Q: The target is a bacterial RES family NAD+ phosphorylase: MTTHSVAYRHAHWDTPWWANPNRTAGRYNRAMEASTQYWCLHPLGPLAEVLRWSGRASAEDAGTFRLRLWAAKVKRDDLVTINFENADRFGVSADELVGEDYAPTQELADQFRKNGAPGFIAPSAALPGTDVLVLFGPRLSFPYLLDPVDPDDQVPTAHAAEATIATEILPWVRWKGASHWALEEWRRSGAIAVWQEPPVLR

The starting nanobody, numbered sequentially along its chain: QVQLVESGGGLVQAGGSLRLSCAASGFTISNYPMAWYRQAPGKEREWVAAITPTGVVTKYADSVKGRFTISRDNAKNTVYLQMNSLKPEDTAVYYCYVLRGGGYWGQGTQVTVSA

Backbone model:
């Protein structure tokens, strides 16, 4: 039985299916190198990433924000999950995995690319307690890892950034310089707390 | 269906205490961080406190830090807010919230603090 999750991404163009040009470095990509796509495994993950990126920490500033949210089904069976417990097996510390210095996580991603991995799953730095999906390549292979949510399962995109929703997310967003509560929880209790939507039954 | 039901609100004199409860049904809270918000008349809803799934990490708004304590009992599927040293400024409807899917709110419970 293939295990599926729904992955979420914001994009300002007509389709989410091609890799963004990586003109700037990110947590798992170097500038001007092989394309890397970032998806979130929680529907509010893309909003948290945008809020963190923009620094819009007040309810008023967040309420002016709009984005288009895309959803797709992802086949997870071939994807390695990296978390705080197993990070050391991949040459990074738990701190580095969600840290402000991207050099260790960029090197980790380089190793996955060199080994031919299609991508991996890792903790979100922006929305603690959720995961992100990192995918490599200049374009996605349909239908190997990602499919569009079919018309009967479509997720509305126009209202994901409604001011009310953005306001509720603010205490959960990890701002620059702030501690990562899921990392702190794991350090104090040993628990990996990852929440996500209930699985869609087939 | 997912449901959050707050209780324990009421009228209390300044300096008093109340304990709010939020009973959840339709899902297990043990996997989710939980939060309390409040909304005073004529004001926007504001965050009060949050607690991680295990309860090990708690966070508070500056206005309530040191006076309010959030806790959870995962076996009872319930979140609590202990409110001590209450002030008239704490008068509001208090809402339980879970960041699951698009988010779920309780119906709220009124807390009124008289001078």
């Amino acid at each position: 039985m293939t295990t599926h999750s729904v992955a979420y991404r914001h994009a300002h163009w007509d389709t989410p299916w091609w890799a963004n040009p990586n003109r700037t470095a990110g947590r798992y990509n170097r500038a001007m190198e092989a394309s890397t796509q970032y998806w979130c495994l929680h529907p509010l993950g893309p909003l948290a990433e945008v809020l963190r990126w923009s620094g819009r920490a007040s309810a008023e500033d967040a309420g002016t924000f709009r984005l288009r949210l895309w959803a797709a089904k992802v086949k997870r069976d071939d994807l390695v999950t990296i978390n705080f417990e197993n990070a050391d097996r991949f040459g990074v510390s738990a701190d580095e995995l969600v840290g402000e210095d991207y050099a260790p996580t960029q090197e980790l991603a380089d190793q996955f690319r060199k080994n031919g991995a299609p991508g991996f799953i890792a903790p979100s730095a922006a929305l603690p307690g959720t995961d992100v999906l990192v995918l490599f390549g200049p374009r996605l292979s349909f239908p190997y890892l990602l499919d569009p949510v079919d018309p009967d399962d479509q997720v509305p995109t126009a209202h994901a950034a409604e001011a009310t929703i953005a306001t509720e997310i603010l205490p959960w967003v990890r701002w620059k310089g702030a501690s990562h509560w899921a990392l702190e929880e794991w350090r104090r209790s040993g628990a990996i707390a990852v929440w996500q939507e209930p699985p869609v039954l087939r | 269906q997912v449901q959050l039901v707050e209780s324990g609100g009421g009228l209390v004199q300044a300096g008093g205490s109340l304990r709010l409860s939020c009973a959840a049904s339709g899902f297990t809270i043990s996997n989710y961080p939980m939060a309390w918000y409040r909304q005073a008349p004529g004001k926007e809803r504001e965050w009060v406190a949050a607690i991680t799934p295990t309860g090990v990490v708690t966070k508070y708004a500056d206005s309530v830090k040191g006076r309010f304590t959030i806790s959870r009992d995962n076996a009872k599927n319930t979140v609590y807010l202990q409110m001590n040293s209450l002030k008239p400024e704490d008068t509001a409807v208090y809402y339980c919230y879970v960041l699951r899917g698009g988010g779920y709110w309780g119906q709220g419970t009124q807390v009124t603090v008289s001078a």

A: All structures and outcomes here are computed predictions, not laboratory measurements.

Q: What comes of changing binder methionine 34 to alanine, proline 53 to alanine and glycine 101 to asparagine? Met34 grazes target Trp172, Pro53 rests on target Trp181 and Ala193, and Gly101's backbone hydrogen-bonds to target Glu197.

A: Predicted affinity falls sharply, and no reliable pose emerges. Replacing proline and glycine may reshape CDR2 and CDR3, but no single edit can be blamed. The starting design remains the incumbent.

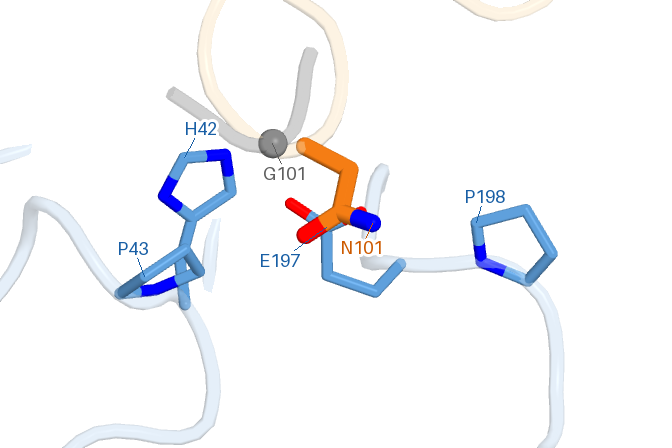
Glycine 101 to asparagine, overlaid on the earlier pose near target His42 and Glu197, with the old side chain gray, the new orange and target residues blue. In every panel, a dashed line is a polar contact in that particular model; only those that persist from model to model count as bonds in the text.

Q: Take methionine 34 to aspartate, alanine 35 to methionine and proline 53 to arginine. Ala35 sits against target Trp172, which Met34 brushes, while Pro53 meets target Trp181 and Ala193.

A: These are expected to hurt badly, and the placement is uncertain. Position 34 usually faces a nanobody's core, where a charge is costly, and the other two edits may crowd the target's tryptophans.

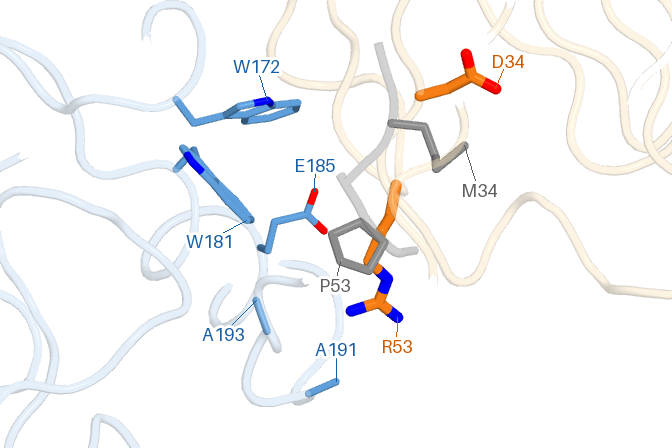
Proline 53 to arginine and methionine 34 to aspartate, with target Trp172, Trp181 and Ala193.

Q: How about asparagine 31 to valine, threonine 54 to arginine and leucine 99 to serine? Asn31 skims target Trp195, and Thr54 hydrogen-bonds to target Glu185. Leu99 contacts target Leu44, Trp172 and Trp195, with a backbone hydrogen bond to the last.

A: Predicted affinity falls, with no dependable pose. Losing threonine's hydroxyl or leucine's nonpolar bulk could each account for it.

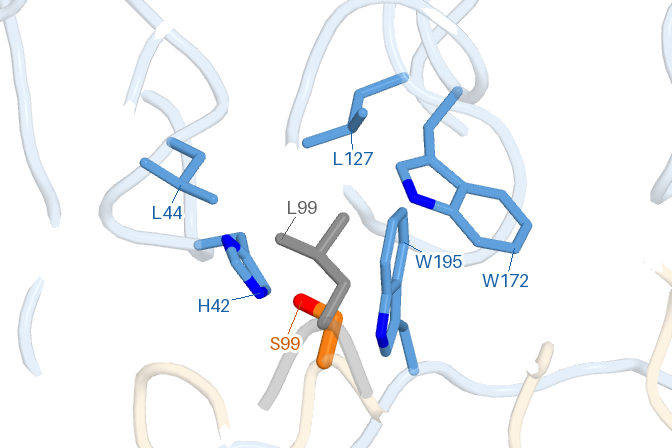
Leucine 99 to serine among target Leu44, Trp172 and Trp195.

Q: Suppose we change asparagine 31 to serine, leucine 99 to phenylalanine and arginine 100 to leucine. Asn31 lies at the edge of target Trp195, Leu99 in that nonpolar cluster, and Arg100 against target Pro198.

A: The result is a steep fall in predicted affinity, and the complex cannot be modelled with confidence. A rigid ring may not fit where leucine does, though the other edits cloud that reading.

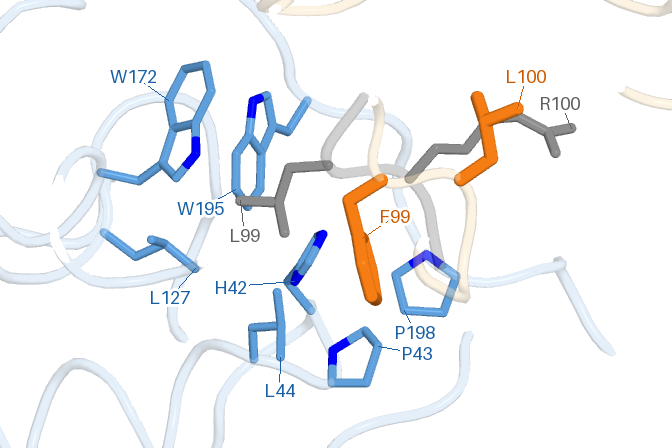
Leucine 99 to phenylalanine and arginine 100 to leucine, with target Leu44, Trp172, Trp195 and Pro198.

Q: What about asparagine 31 to phenylalanine, alanine 35 to valine and valine 56 to glutamine? The old residues touch target Trp195 (faintly), Trp172 and Arg188, respectively.

A: This set is expected to hurt greatly and yields no trustworthy pose. There may be little room between binder position 35 and target Trp172, but that edit is not isolated.

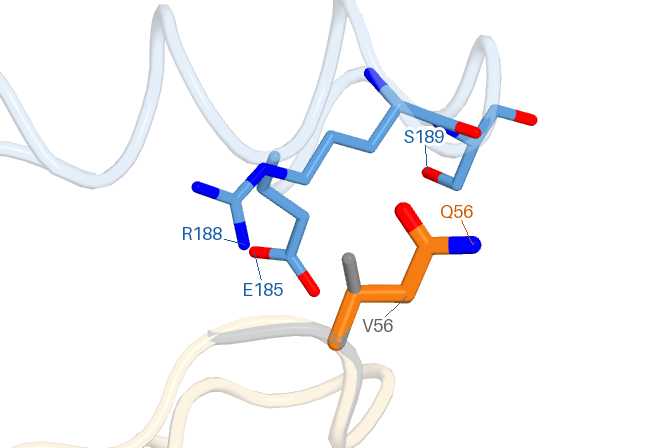
Valine 56 to glutamine, overlaid on the earlier pose beside target Glu185, Arg188 and Ser189.

Q: And valine 56 to threonine alone, where the valine leans on target Arg188?

A: Predicted affinity falls, and the pose is uncertain. Threonine has nearly valine's shape but trades a methyl for a hydroxyl, so nonpolar contact with the arginine's carbon chain probably matters. The incumbent is still the starting design.

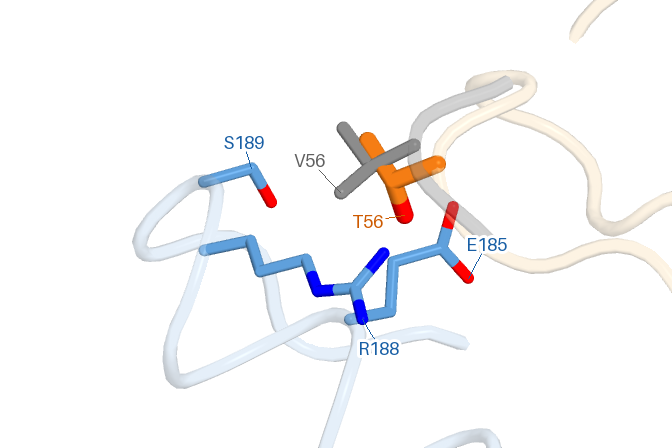
Valine 56 to threonine beside target Glu185, Arg188 and Ser189.

Q: What does alanine 50 to methionine do? This CDR2 alanine touches target Trp172.

A: Predicted affinity rises substantially, and this variant becomes the incumbent. Met50 reaches both target Trp172 and Trp181, its long, flexible side chain likely filling space that alanine leaves empty. Binder Tyr37 gains a hydrogen bond to target Trp172 and binder Val56 adds contact with target Glu185 and Ser189, while binder Leu99 stops packing against target Trp195.

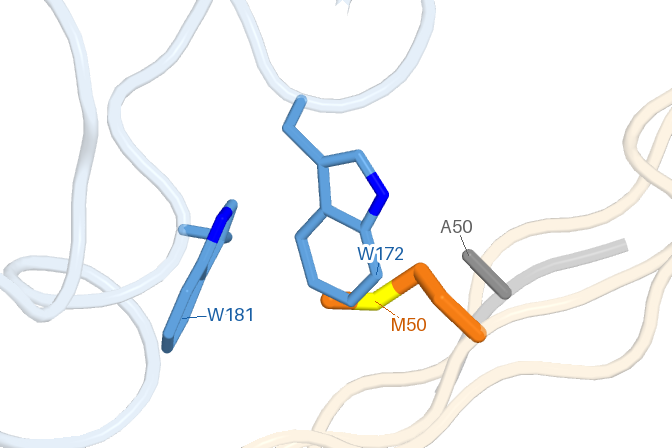
Alanine 50 to methionine with target Trp172 and Trp181.

Q: With Met50 in place, consider glycine 55 to tyrosine, tyrosine 97 to alanine and arginine 100 to glycine. Gly55 grazes target Glu185. Tyr97 hydrogen-bonds to target Glu168 and lies against it and Trp172, and Arg100 forms a salt bridge with target Glu197.

A: The combination is expected to hurt severely, with no credible pose. It removes the side chains behind those CDR3 contacts and may also strain the CDR2 turn.

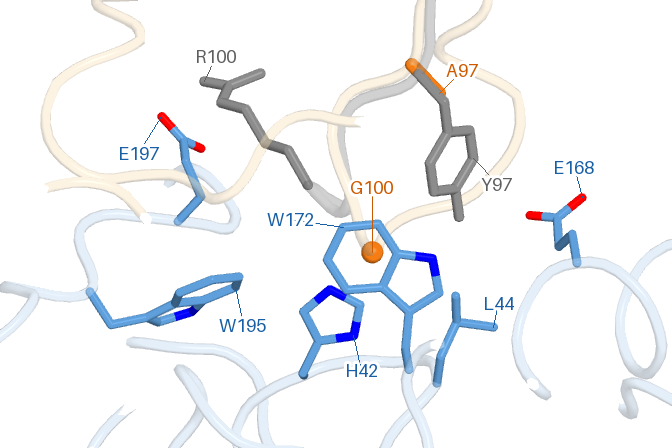
Arginine 100 to glycine and tyrosine 97 to alanine, overlaid on the earlier pose with target Glu168, Trp172 and Glu197.

Q: How do proline 33 to threonine, tyrosine 97 to valine and glycine 102 to arginine fare? Pro33 meets target Trp172 and Trp181, Tyr97 engages target Glu168 and Trp172, and Gly102 brushes target Pro43, Leu44 and Glu168.

A: Predicted affinity falls a long way, and the binder finds no settled position. Both variants lacking Tyr97 do poorly, which hints that its ring or hydroxyl matters, although each carries other edits.

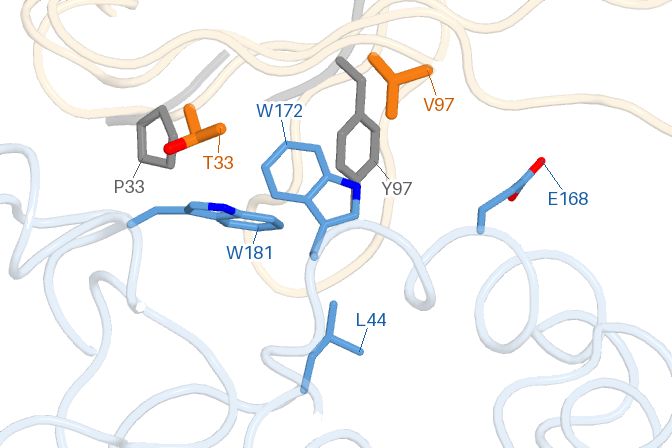
Proline 33 to threonine and tyrosine 97 to valine, with target Glu168, Trp172 and Trp181.

Q: Consider asparagine 31 to serine, threonine 54 to serine and valine 56 to isoleucine. Asn31 skims target Val194 and Gln196. Thr54 packs against and hydrogen-bonds to target Glu185, while Val56 contacts target Glu185, Arg188 and Ser189.

A: Together they are expected to hurt. Ser31 settles against target Gln196, Ser54 keeps the hydrogen bonds to target Glu185, and Ile56 still meets target Arg188 and Ser189. Neither Ser54 nor Ile56 packs against Glu185, however, suggesting that close fit counts alongside hydrogen bonding.

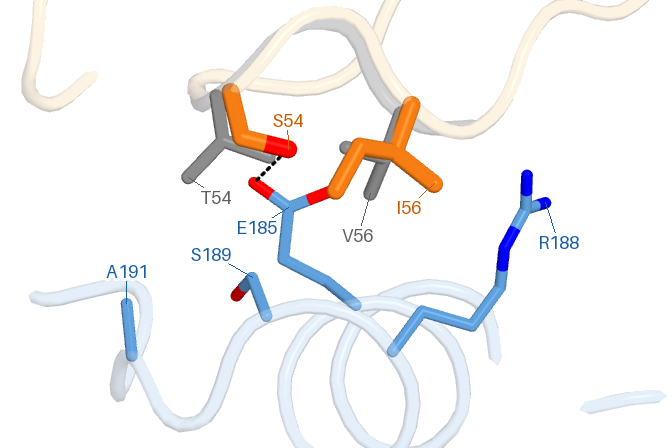
Valine 56 to isoleucine and threonine 54 to serine, with target Glu185, Arg188 and Ser189.

Q: What of asparagine 31 to threonine by itself, given the asparagine's light contact with target Val194 and Gln196?

A: Predicted affinity is essentially unchanged, so the incumbent stays. Thr31 only grazes target Val194. Binder Pro53 gains contact with target Ala193, and binder Leu99 trades target Leu127 for Trp195. Position 31 seems peripheral.

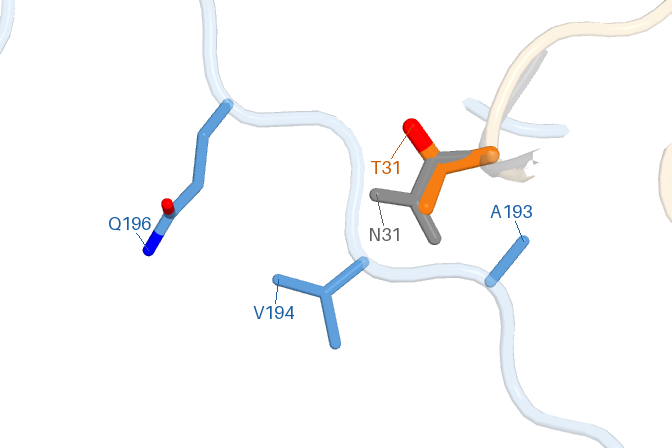
Asparagine 31 to threonine near target Ala193, Val194 and Gln196.

Q: And methionine 34 to tryptophan? The methionine has only glancing contact with target Trp172.

A: Here predicted affinity falls. Trp34 makes the same faint contact, so the interface offers no explanation. The large ring may crowd the nanobody's core.

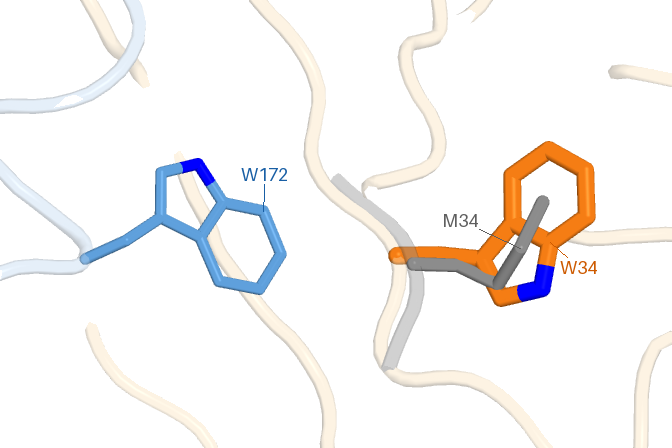
Methionine 34 to tryptophan near target Trp172.

Q: What follows from proline 33 to tyrosine, methionine 34 to alanine and glycine 103 to phenylalanine? Pro33 rests on target Trp172 and Trp181, Met34 brushes Trp172, and Gly103 has no steady target contact.

A: These are expected to help, and the variant becomes the incumbent. Tyr33 keeps both target tryptophans, adds target Gly129 and Ala182, and hydrogen-bonds to Ala182's backbone. Ala34 stays marginal, while Phe103 covers target Leu44, Glu168 and Ile169. Binder Arg45 gains a salt bridge with target Glu168, though binder Pro53 loses target Trp181. The added aromatic surface plausibly contributes, but the credit is shared.

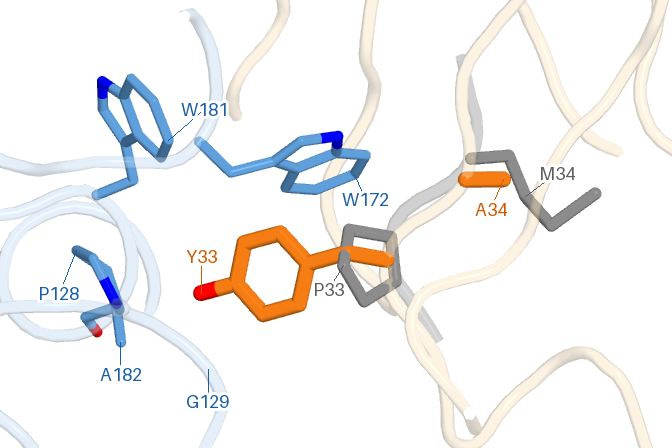
Proline 33 to tyrosine and methionine 34 to alanine, with target Gly129, Trp172, Trp181 and Ala182.

Q: On that incumbent, what about threonine 52 to asparagine? The threonine packs against target Glu185 and hydrogen-bonds to it.

A: Predicted affinity falls heavily. Asn52 keeps a hydrogen bond to target Glu185 but loses the packing. Binder Thr54 loses its backbone bond to Glu185 and its contact with target Ser189, and binder Tyr33 no longer packs against target Ala182. Threonine's compact, branched shape probably keeps this region seated.

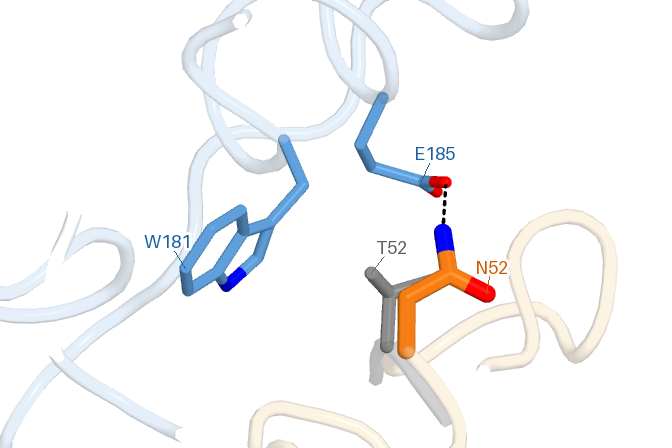
Threonine 52 to asparagine with target Trp181 and Glu185.

Q: How about asparagine 31 to glutamine, tyrosine 33 to proline and glycine 102 to serine? Asn31 lies against target Val194 and Gln196, Tyr33 engages target Gly129, Trp172, Trp181 and Ala182, and Gly102 skims target Pro43 and Leu44.

A: Predicted affinity holds about level, and the incumbent stays. Gln31 and Ser102 only graze those same neighbors. Pro33 keeps just the target tryptophans, and binder Leu99 regains target Leu127. Tyr33's extra contacts thus appear dispensable, which points toward Phe103 for the earlier gain, without isolating it.

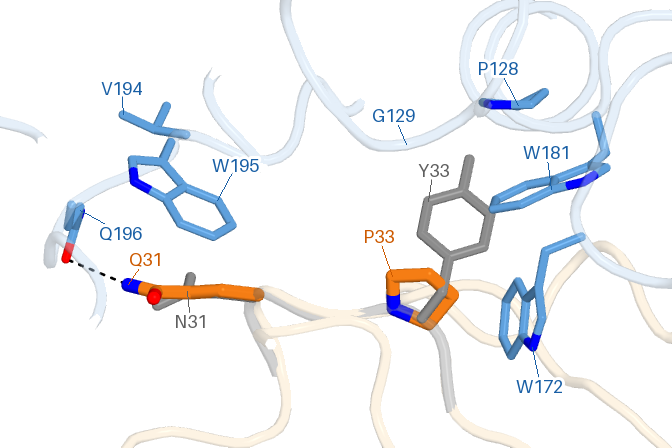
Tyrosine 33 to proline and asparagine 31 to glutamine, with target Trp172, Trp181, Val194 and Gln196.

Q: Which design is best overall?

A: The one carrying Tyr33, Ala34, Met50 and Phe103, with a confidently modelled interface and predicted affinity far above the start: QVQLVESGGGLVQAGGSLRLSCAASGFTISNYYAAWYRQAPGKEREWVAMITPTGVVTKYADSVKGRFTISRDNAKNTVYLQMNSLKPEDTAVYYCYVLRGGFYWGQGTQVTVSA

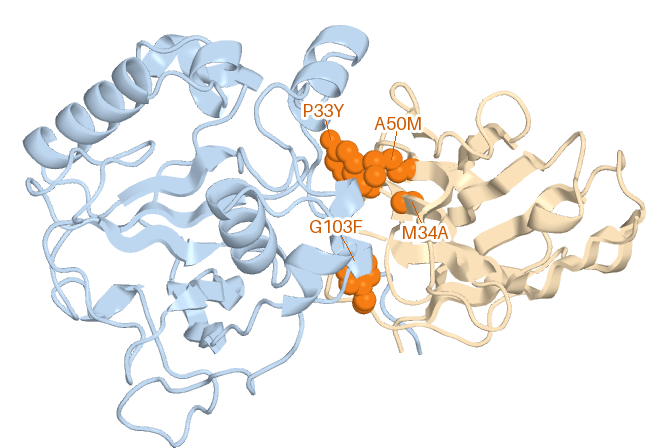
The whole final complex, target pale blue and binder pale orange, with side chains that differ from the start as orange spheres.

Q: What does this target want from a binder?

A: The predictions favor nonpolar cover over target Trp172 and Trp181, most clearly from methionine at binder position 50, with tyrosine or proline at 33. Binder Tyr97 and Leu99, and a small residue at 35, also meet target Trp172 and seem worth keeping, though they change only alongside other edits.

Around target Glu185 and Arg188, the favored binder residues are compact and branched: threonines at 52 and 54 to combine hydrogen bonding with packing, and nonpolar valine at 56. Target Glu168 is held by binder Tyr37, Arg45 and Trp105, and an aromatic ring at binder 103 appears to suit the adjoining target Leu44 and Ile169. Binder position 31 tolerates some variation.

The predictions argue against asparagine at binder 52, threonine at 56, tryptophan and probably a charge at 34, and edits that keep a hydrogen bond but give up the close fit around it.